# Reading a nanobody interface on a cupin 2 conserved barrel domain-containing protein

The target is the cupin 2 conserved barrel domain-containing protein from *Polynucleobacter asymbioticus*, and the binder is a nanobody. Residues are numbered sequentially along each chain.

Target sequence: MRCIRLWTDAEGISRFEEGRIALKDGGTVNFLSDKFSTKSISFAETKAGESLQWHNAPAKQFVITLRGTLDFWNKVDEHVVITPGDILLAEDVTGPGHSWKLIGDDPWRRAYVILETDGDLAFIKN

Starting binder sequence: QVQLVESGGGLVQAGGSLRLSCAASGSISSLNEMGWYRQAPGKQRELVATINTLGITFYADSVKGRFTISRDNAKNTVYLQMNSLKPEDTAVYYCRHLNYYGGDPIEYWGQGTQVTVSS

Here is the predicted structure of the unmutated complex.
Amino acid sequence: MRCIRLWTDAEGISRFEEGRIALKDGGTVNFLSDKFSTKSISFAETKAGESLQWHNAPAKQFVITLRGTLDFWNKVDEHVVITPGDILLAEDVTGPGHSWKLIGDDPWRRAYVILETDGDLAFIKN
Amino acid sequence: QVQLVESGGGLVQAGGSLRLSCAASGSISSLNEMGWYRQAPGKQRELVATINTLGITFYADSVKGRFTISRDNAKNTVYLQMNSLKPEDTAVYYCRHLNYYGGDPIEYWGQGTQVTVSS
Repeated sequence: MRCIRLWTDAEGISRFEEGRIALKDGGTVNFLSDKFSTKSISFAETKAGESLQWHNAPAKQFVITLRGTLDFWNKVDEHVVITPGDILLAEDVTGPGHSWKLIGDDPWRRAYVILETDGDLAFIKN
Repeated sequence: QVQLVESGGGLVQAGGSLRLSCAASGSISSLNEMGWYRQAPGKQRELVATINTLGITFYADSVKGRFTISRDNAKNTVYLQMNSLKPEDTAVYYCRHLNYYGGDPIEYWGQGTQVTVSS
């Protein structure tokens, strides 16, 4: 379960860190994460061909992409591509933030899960 | 919907000062960000300064120590005090408002106000 951690470094720059959601052996056919407390979940869809420049996360959150392919980048021109099924752990709550654009003809369909707890507990760096 | 009304641009000599204002109206979320971007001819629009409803600020390196962003939450108005102006600060200055529905940023722009700094 691919997860990109998006965070603000000591210089105020949004950074991308490749990883996964931590899953533990469930003792049967399942692999399970820990449970995390959340404030809210919401859903959005953005028309194909759209983009949004320079913004940061309003709060620590998961952004779960259900449809669409996106190019995300930071102020130092580092890029990651987000595809359906990818999870963004957005924690860059300070600084100039990041930008994104939709690639291809699909809309961006996603869920936002605002966290009450530290999302870093869900994340394992590759 | 959010509407933005900018004011305060103009012509000023190098070393001078200007104060920009941007008033937001309409359906304003309790958590939002307001800020200023600028675009010089032939260049990309660039971030200048931002401030959110909690008073957390950010400044581009090129304006740190010279520009101060502030807001009046009751009036939904953001201000940019620009001191020690340089010819390099000449640009159209745009107000941007980010309205949040949960984690989803909704972007609104002002029409722009011209700032010209003569040497």

Structures and outcomes here are all computed, not measured: the effect of each change was inferred from how favorably a structure prediction model judged the interface, and whether any of these designs really binds is unknown.

## CDR1, CDR2 and the far side of CDR3

The first variant was built on the starting design, which served as the first running best. It carried E33Q, in CDR1. Within the binding region of the binder, this change was predicted to have a neutral influence on binding to the target, so it was not carried forward. The binder's Glu33 had only grazed the target's Asn56, whereas Gln33 formed a hydrogen bond with it. Elsewhere, the binder's Pro105 gained contact with the target's His55, but its Tyr37 lost a hydrogen bond to the backbone of the target's Trp54. The gains and the loss may have roughly cancelled.

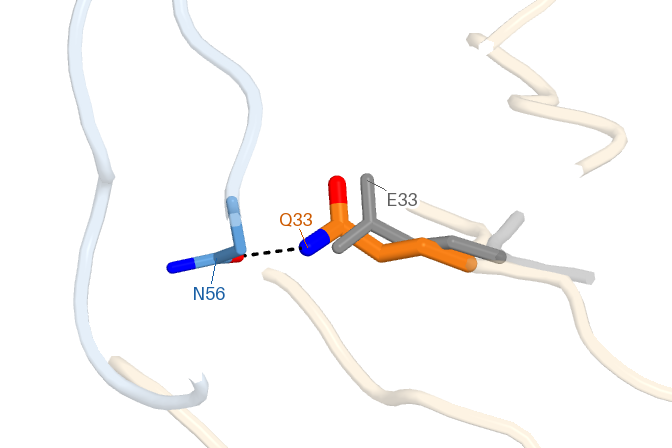
E33Q at the target's Asn56, with the old side chain in gray, the new one in orange and the target residue in blue. Dashes in these pictures mark polar contacts in a single prediction; only those that persist from model to model count as bonds in the text.

The next variant carried P105K, near the end of CDR3. The change probably impairs binding, and by a large predicted margin; the starting design stayed the running best. Pro105 had rested against the target's Leu52, a nonpolar contact between two nonpolar side chains. With Lys105 the model no longer settled on a definite placement for the binder, so no new contacts can be read. A likely reason is that a charged side chain is a poor partner for Leu52.

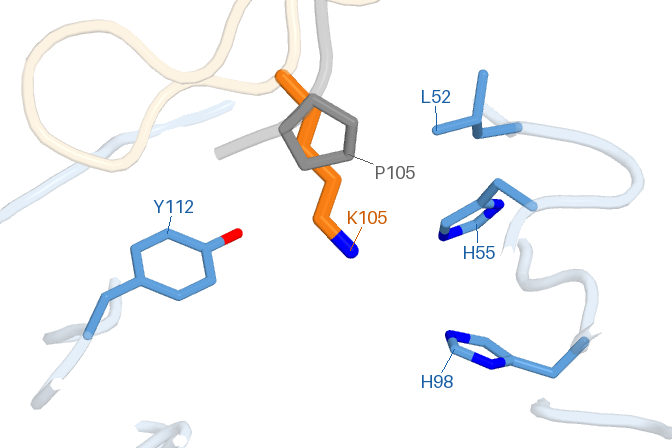
P105K, shown with the target's Leu52, His55, His98 and Tyr112.

I56N, in CDR2, came next. Standing against the running best: by prediction it outperformed it, and it became the new running best. Ile56 had made no steady contact with the target. Asn56 of the binder (not to be confused with the target's own Asn56) just reached the target's Val93 and Thr94, while Tyr37 lost its hydrogen bond to the backbone of Trp54. These contacts are too slight to explain the gain fully, though a polar side chain may suit the neighborhood of Thr94 better than a greasy one.

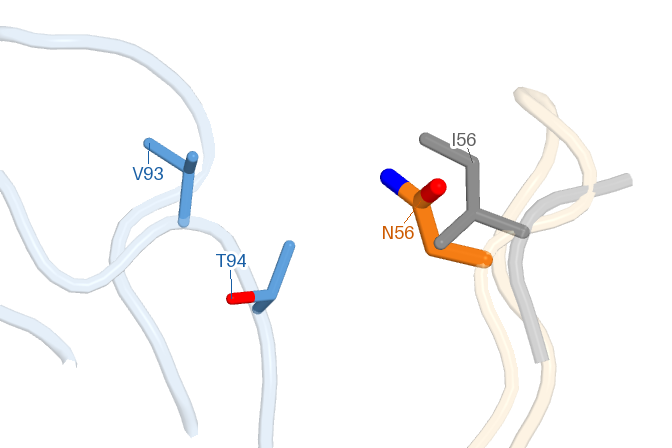
I56N, shown with the target's Val93 and Thr94.

A further variant returned to CDR1 with E33V, now alongside Asn56. Once E33V was introduced, the binder became a weaker binder by prediction, and the change was dropped. Both Glu33 and Val33 made only marginal contact with the target's Asn56, so the contacts alone do not separate them. Polarity may: valine's side chain cannot hydrogen-bond to the polar Asn56, while glutamate and glutamine both can.

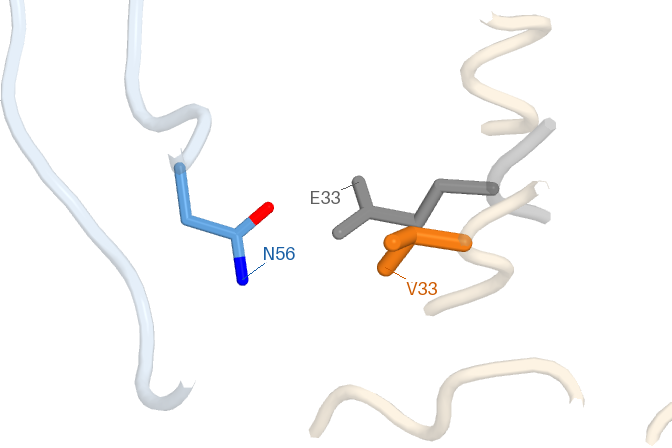
E33V, shown with the target's Asn56.

## Along the CDR3 loop

R96N was made at the start of the CDR3 contact surface. Predicted affinity for this variant went down sharply, and the running best was unchanged. The side chain of Arg96 had hydrogen-bonded to the backbone of the target's Gln53 and Trp54. With Asn96 the predicted complex lost any well-defined arrangement. Asparagine is polar too, but it is much shorter and uncharged, so it probably could not stand in for arginine.

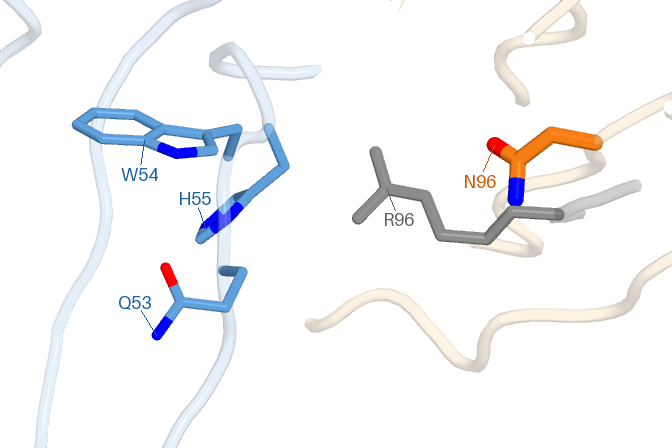
R96N, shown with the target's Gln53, Trp54 and His55.

The following variant carried P105D. In simulations of the complex with the target, it bound much less favorably than the running best, and it was set aside. Pro105 had been lying against Leu52; with Asp105, the binder's position could not be predicted with confidence. Lysine had brought a positive charge to this position and aspartate brought a negative one, with the same large predicted loss. That suggests the trouble lies in placing a charge beside Leu52, whatever its sign.

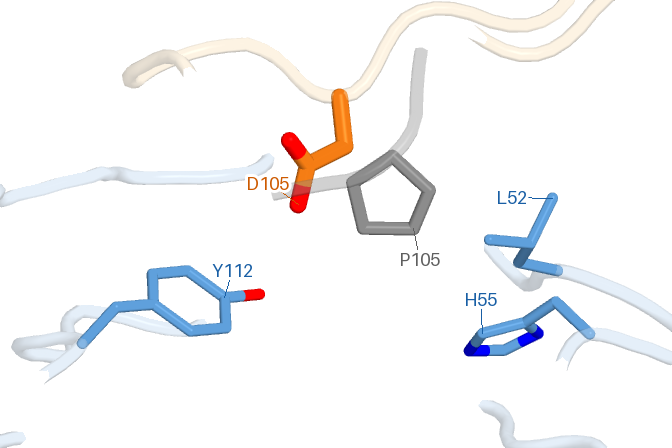
P105D, laid onto the earlier design's pose, with the target's Leu52, His55 and Tyr112.

Y100T changed the middle of CDR3. Within the binding region of the binder, it was predicted to disfavor binding to the target strongly, and it was not kept. Tyr100 had done two jobs: its side chain hydrogen-bonded to the backbone of the target's Asn56, and it lay against Pro58. Thr100 left the model without a trustworthy placement. Threonine keeps a hydroxyl group but has no aromatic ring and is far smaller, so it probably could not fill both roles.

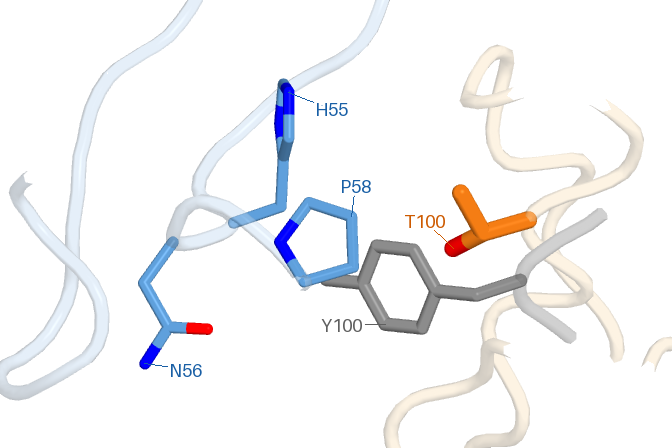
Y100T, shown with the target's His55, Asn56 and Pro58.

The next change was G103F, also in CDR3. It probably impairs binding, again with a large predicted drop, so the running best stood. Gly103, which has no side chain beyond a hydrogen, had lightly touched the target's Ser42, Pro58, Gln61, Tyr112 and Ile114. With Phe103 no dependable arrangement of the complex emerged. A residue so closely surrounded probably has little room for a large aromatic ring.

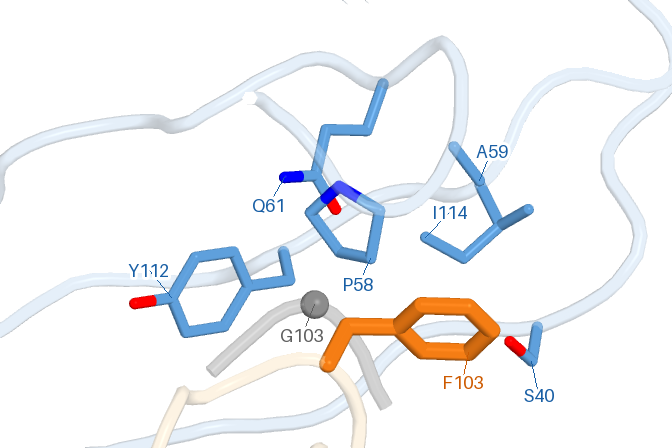
G103F, shown with the target's Ser40, Pro58, Ala59, Gln61, Tyr112 and Ile114.

R96K was a milder substitution at position 96, since it kept the positive charge. Set beside the running best, it underperformed by a wide margin in the predictions and was dropped. Arg96's hydrogen bonds to the backbone of Gln53 and Trp54 could not be traced in the variant, whose binding position was left unresolved. Charge alone therefore seems not to be enough; arginine's larger polar group, which can make several hydrogen bonds at once, may be what matters.

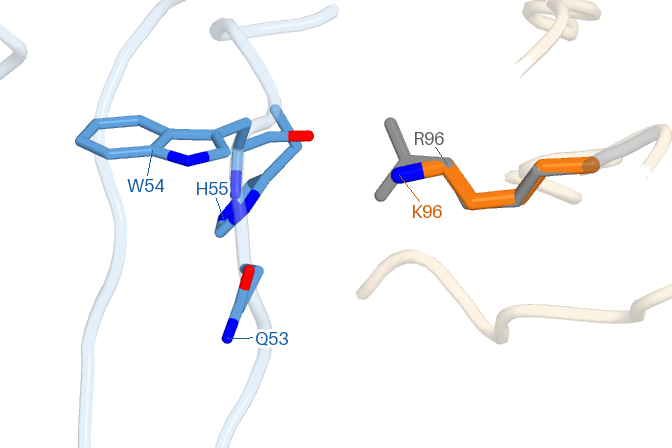
R96K, laid onto the earlier design's pose, with the target's Gln53, Trp54 and His55.

## Where CDR3 meets Leu52 and Tyr112

E107T was made at the end of the CDR3 contact surface. Once it was introduced, the binder became neither a tighter nor a weaker binder by prediction, and the change was not carried forward. Glu107 had rested against the target's Leu52, which Thr107 only brushed, as expected of a smaller side chain. The whole pose also shifted. Arg96 lost its hydrogen bond to the backbone of Gln53, while Glu33 gained one to the target's Asn56, the binder's Asn52 gained one to the backbone of Val93, and Leu47 moved against Pro96. These exchanges may have balanced out.

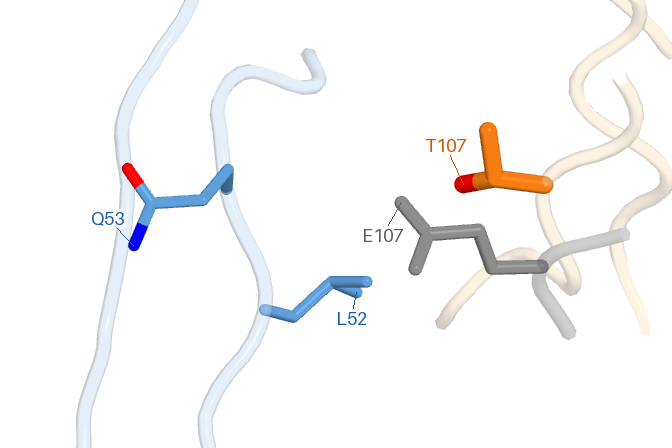
E107T, shown with the target's Leu52 and Gln53.

D104A followed in the same stretch of loop. Predicted affinity for this variant went up, and it became the new running best, carrying Asn56 and Ala104 together. Asp104 had seemed well placed: it formed a salt bridge with the target's Arg110, hydrogen-bonded to Tyr112, and lay against Ala44 and Tyr112. Ala104 kept only the contact with Tyr112. The contact list does not explain the gain. One possible reason is that the charged aspartate paid more to shed its water than its polar contacts returned.

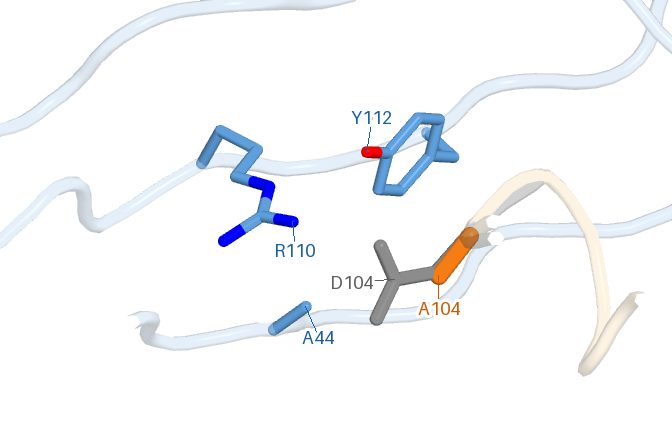
D104A, shown with the target's Ala44, Arg110 and Tyr112.

P105A then changed the neighboring residue. In simulations of the complex with the target, this variant bound about as favorably as the running best, which was retained. Pro105 had sat firmly against Leu52, and Ala105 made only light contact with Leu52 and His55. Alanine is smaller, but it is nonpolar and uncharged like proline, which may be why it was tolerated where lysine and aspartate were not.

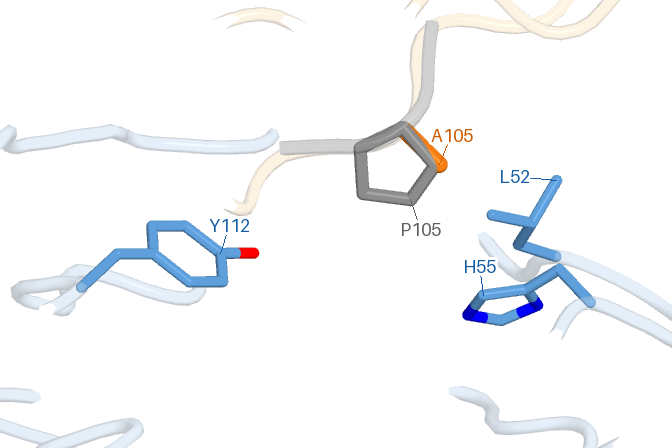
P105A, shown with the target's Leu52, His55 and Tyr112.

## Fine adjustments in CDR1 and CDR3

L31I rearranged a side chain in CDR1 without altering its size or its nonpolar character. Within the binding region of the binder, it was predicted to favor binding to the target, and it joined Asn56 and Ala104 in the new running best. Leu31 and Ile31 both lay against the target's Pro58, so the listed contacts do not show where the improvement came from. The two differ only in where the side chain branches, which may have allowed a slightly better fit.

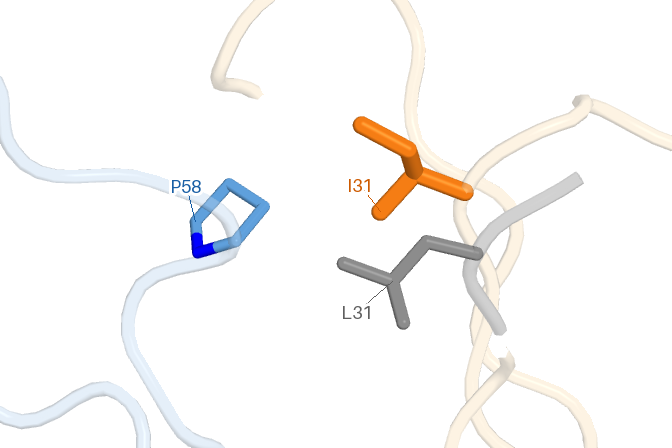
L31I, shown with the target's Pro58.

E33Q was then tried in this altered background. It probably makes no difference to binding, and the running best kept its Glu33. Glu33 had lightly touched the target's Trp54 and Asn56, and Gln33 once more formed a hydrogen bond with Asn56. The added bond brought no predicted benefit, as in the starting design, so either polar side chain seems to serve here.

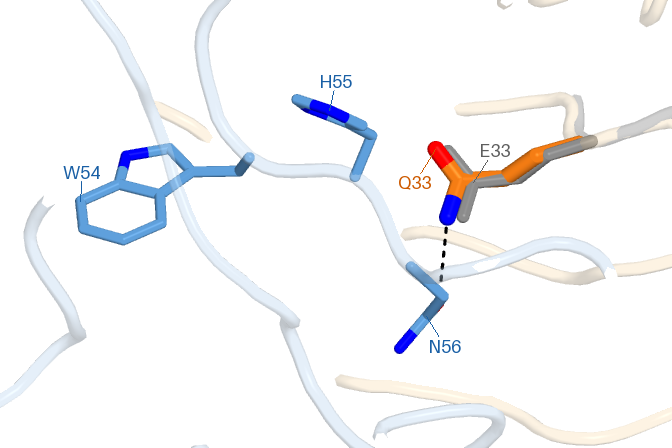
E33Q in the later background, shown with the target's Trp54, His55 and Asn56.

A104G removed the small side chain at position 104. Matched against the running best, it underperformed in the predictions and was not kept. Ala104 had rested against Tyr112, which Gly104 scarcely met. The backbone of Gly103 gained a hydrogen bond to the target's Gln61, but this did not make up the difference. Losing alanine's methyl group, and its nonpolar contact with Tyr112, is the likeliest reason.

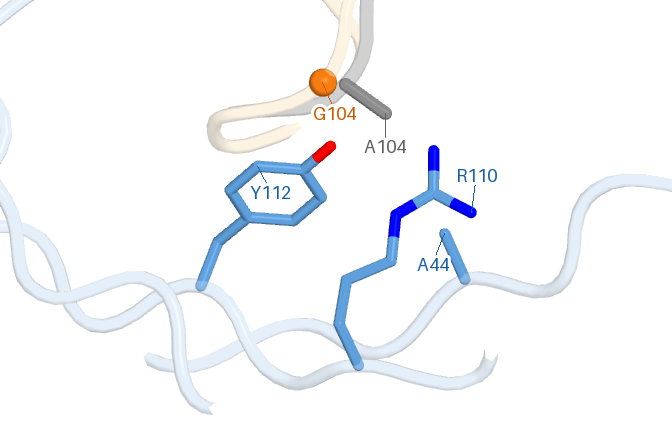
A104G, shown with the target's Ala44, Arg110 and Tyr112.

L98T altered CDR3 where it faces His55. Once it was introduced, the binder became a much weaker binder by prediction, and the running best remained in place. Leu98 had lain against His55, while Thr98 held no lasting contact with the target. The binder's Asn56 did settle against Thr94, without offsetting the loss. Threonine is smaller and more polar than leucine, so it probably could not replace that nonpolar contact.

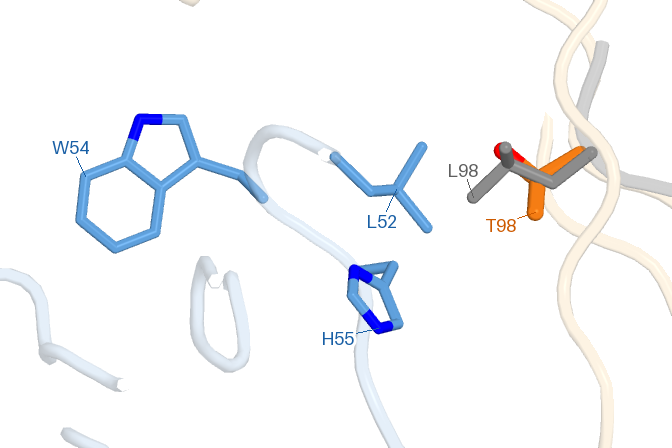
L98T, shown with the target's Leu52, Trp54 and His55.

The best design overall therefore combined L31I, I56N and D104A, and was predicted to bind far better than the starting design, though its modelled interface is only moderately certain.

Final binder sequence: QVQLVESGGGLVQAGGSLRLSCAASGSISSINEMGWYRQAPGKQRELVATINTLGNTFYADSVKGRFTISRDNAKNTVYLQMNSLKPEDTAVYYCRHLNYYGGAPIEYWGQGTQVTVSS

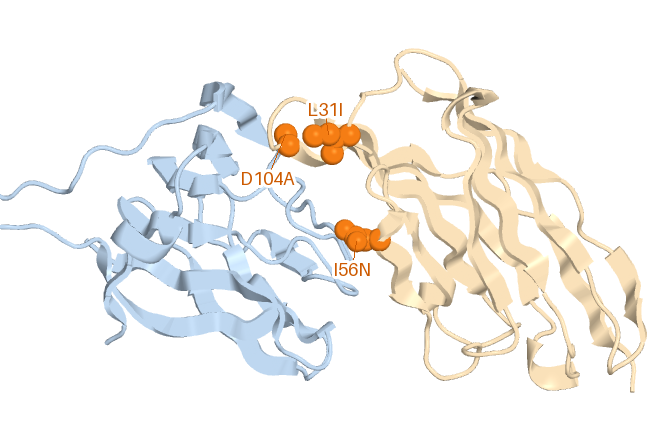
The whole final complex, with the target in pale blue, the binder in pale orange, and the side chains that differ from the start as orange spheres.

## What this target wants from a binder

The predictions favor a binder whose CDR3 does most of the work. Position 96 calls for arginine, to hydrogen-bond to the backbone of Gln53 and Trp54; neither a shorter polar residue nor lysine sufficed. Position 100 favors tyrosine, which pairs a hydrogen bond to the backbone of Asn56 with contact against Pro58. Position 98 favors leucine against His55, and threonine should be avoided there.

Position 103 favors glycine, and a bulky phenylalanine is best avoided. At position 104, a small nonpolar alanine against Tyr112 was predicted to be better than either a charged aspartate or a bare glycine. Position 105, beside Leu52, accepts proline or alanine but not a charge of either sign. Position 107 appears more forgiving, since glutamate and threonine ranked alike, though the pose moved between them.

Outside CDR3, the predictions favor isoleucine over leucine at position 31 against Pro58, asparagine over isoleucine at position 56 near Val93 and Thr94, and a polar glutamate or glutamine over valine at position 33 near Asn56. The contacts only partly account for these preferences. Leu47 and Phe58 also touch the target, near Trp54 and Pro96, but neither was varied, so their importance remains open.

The broader lesson is that counting polar contacts can mislead: losing a salt bridge at position 104 came with a predicted gain, and adding a hydrogen bond at position 33 brought none.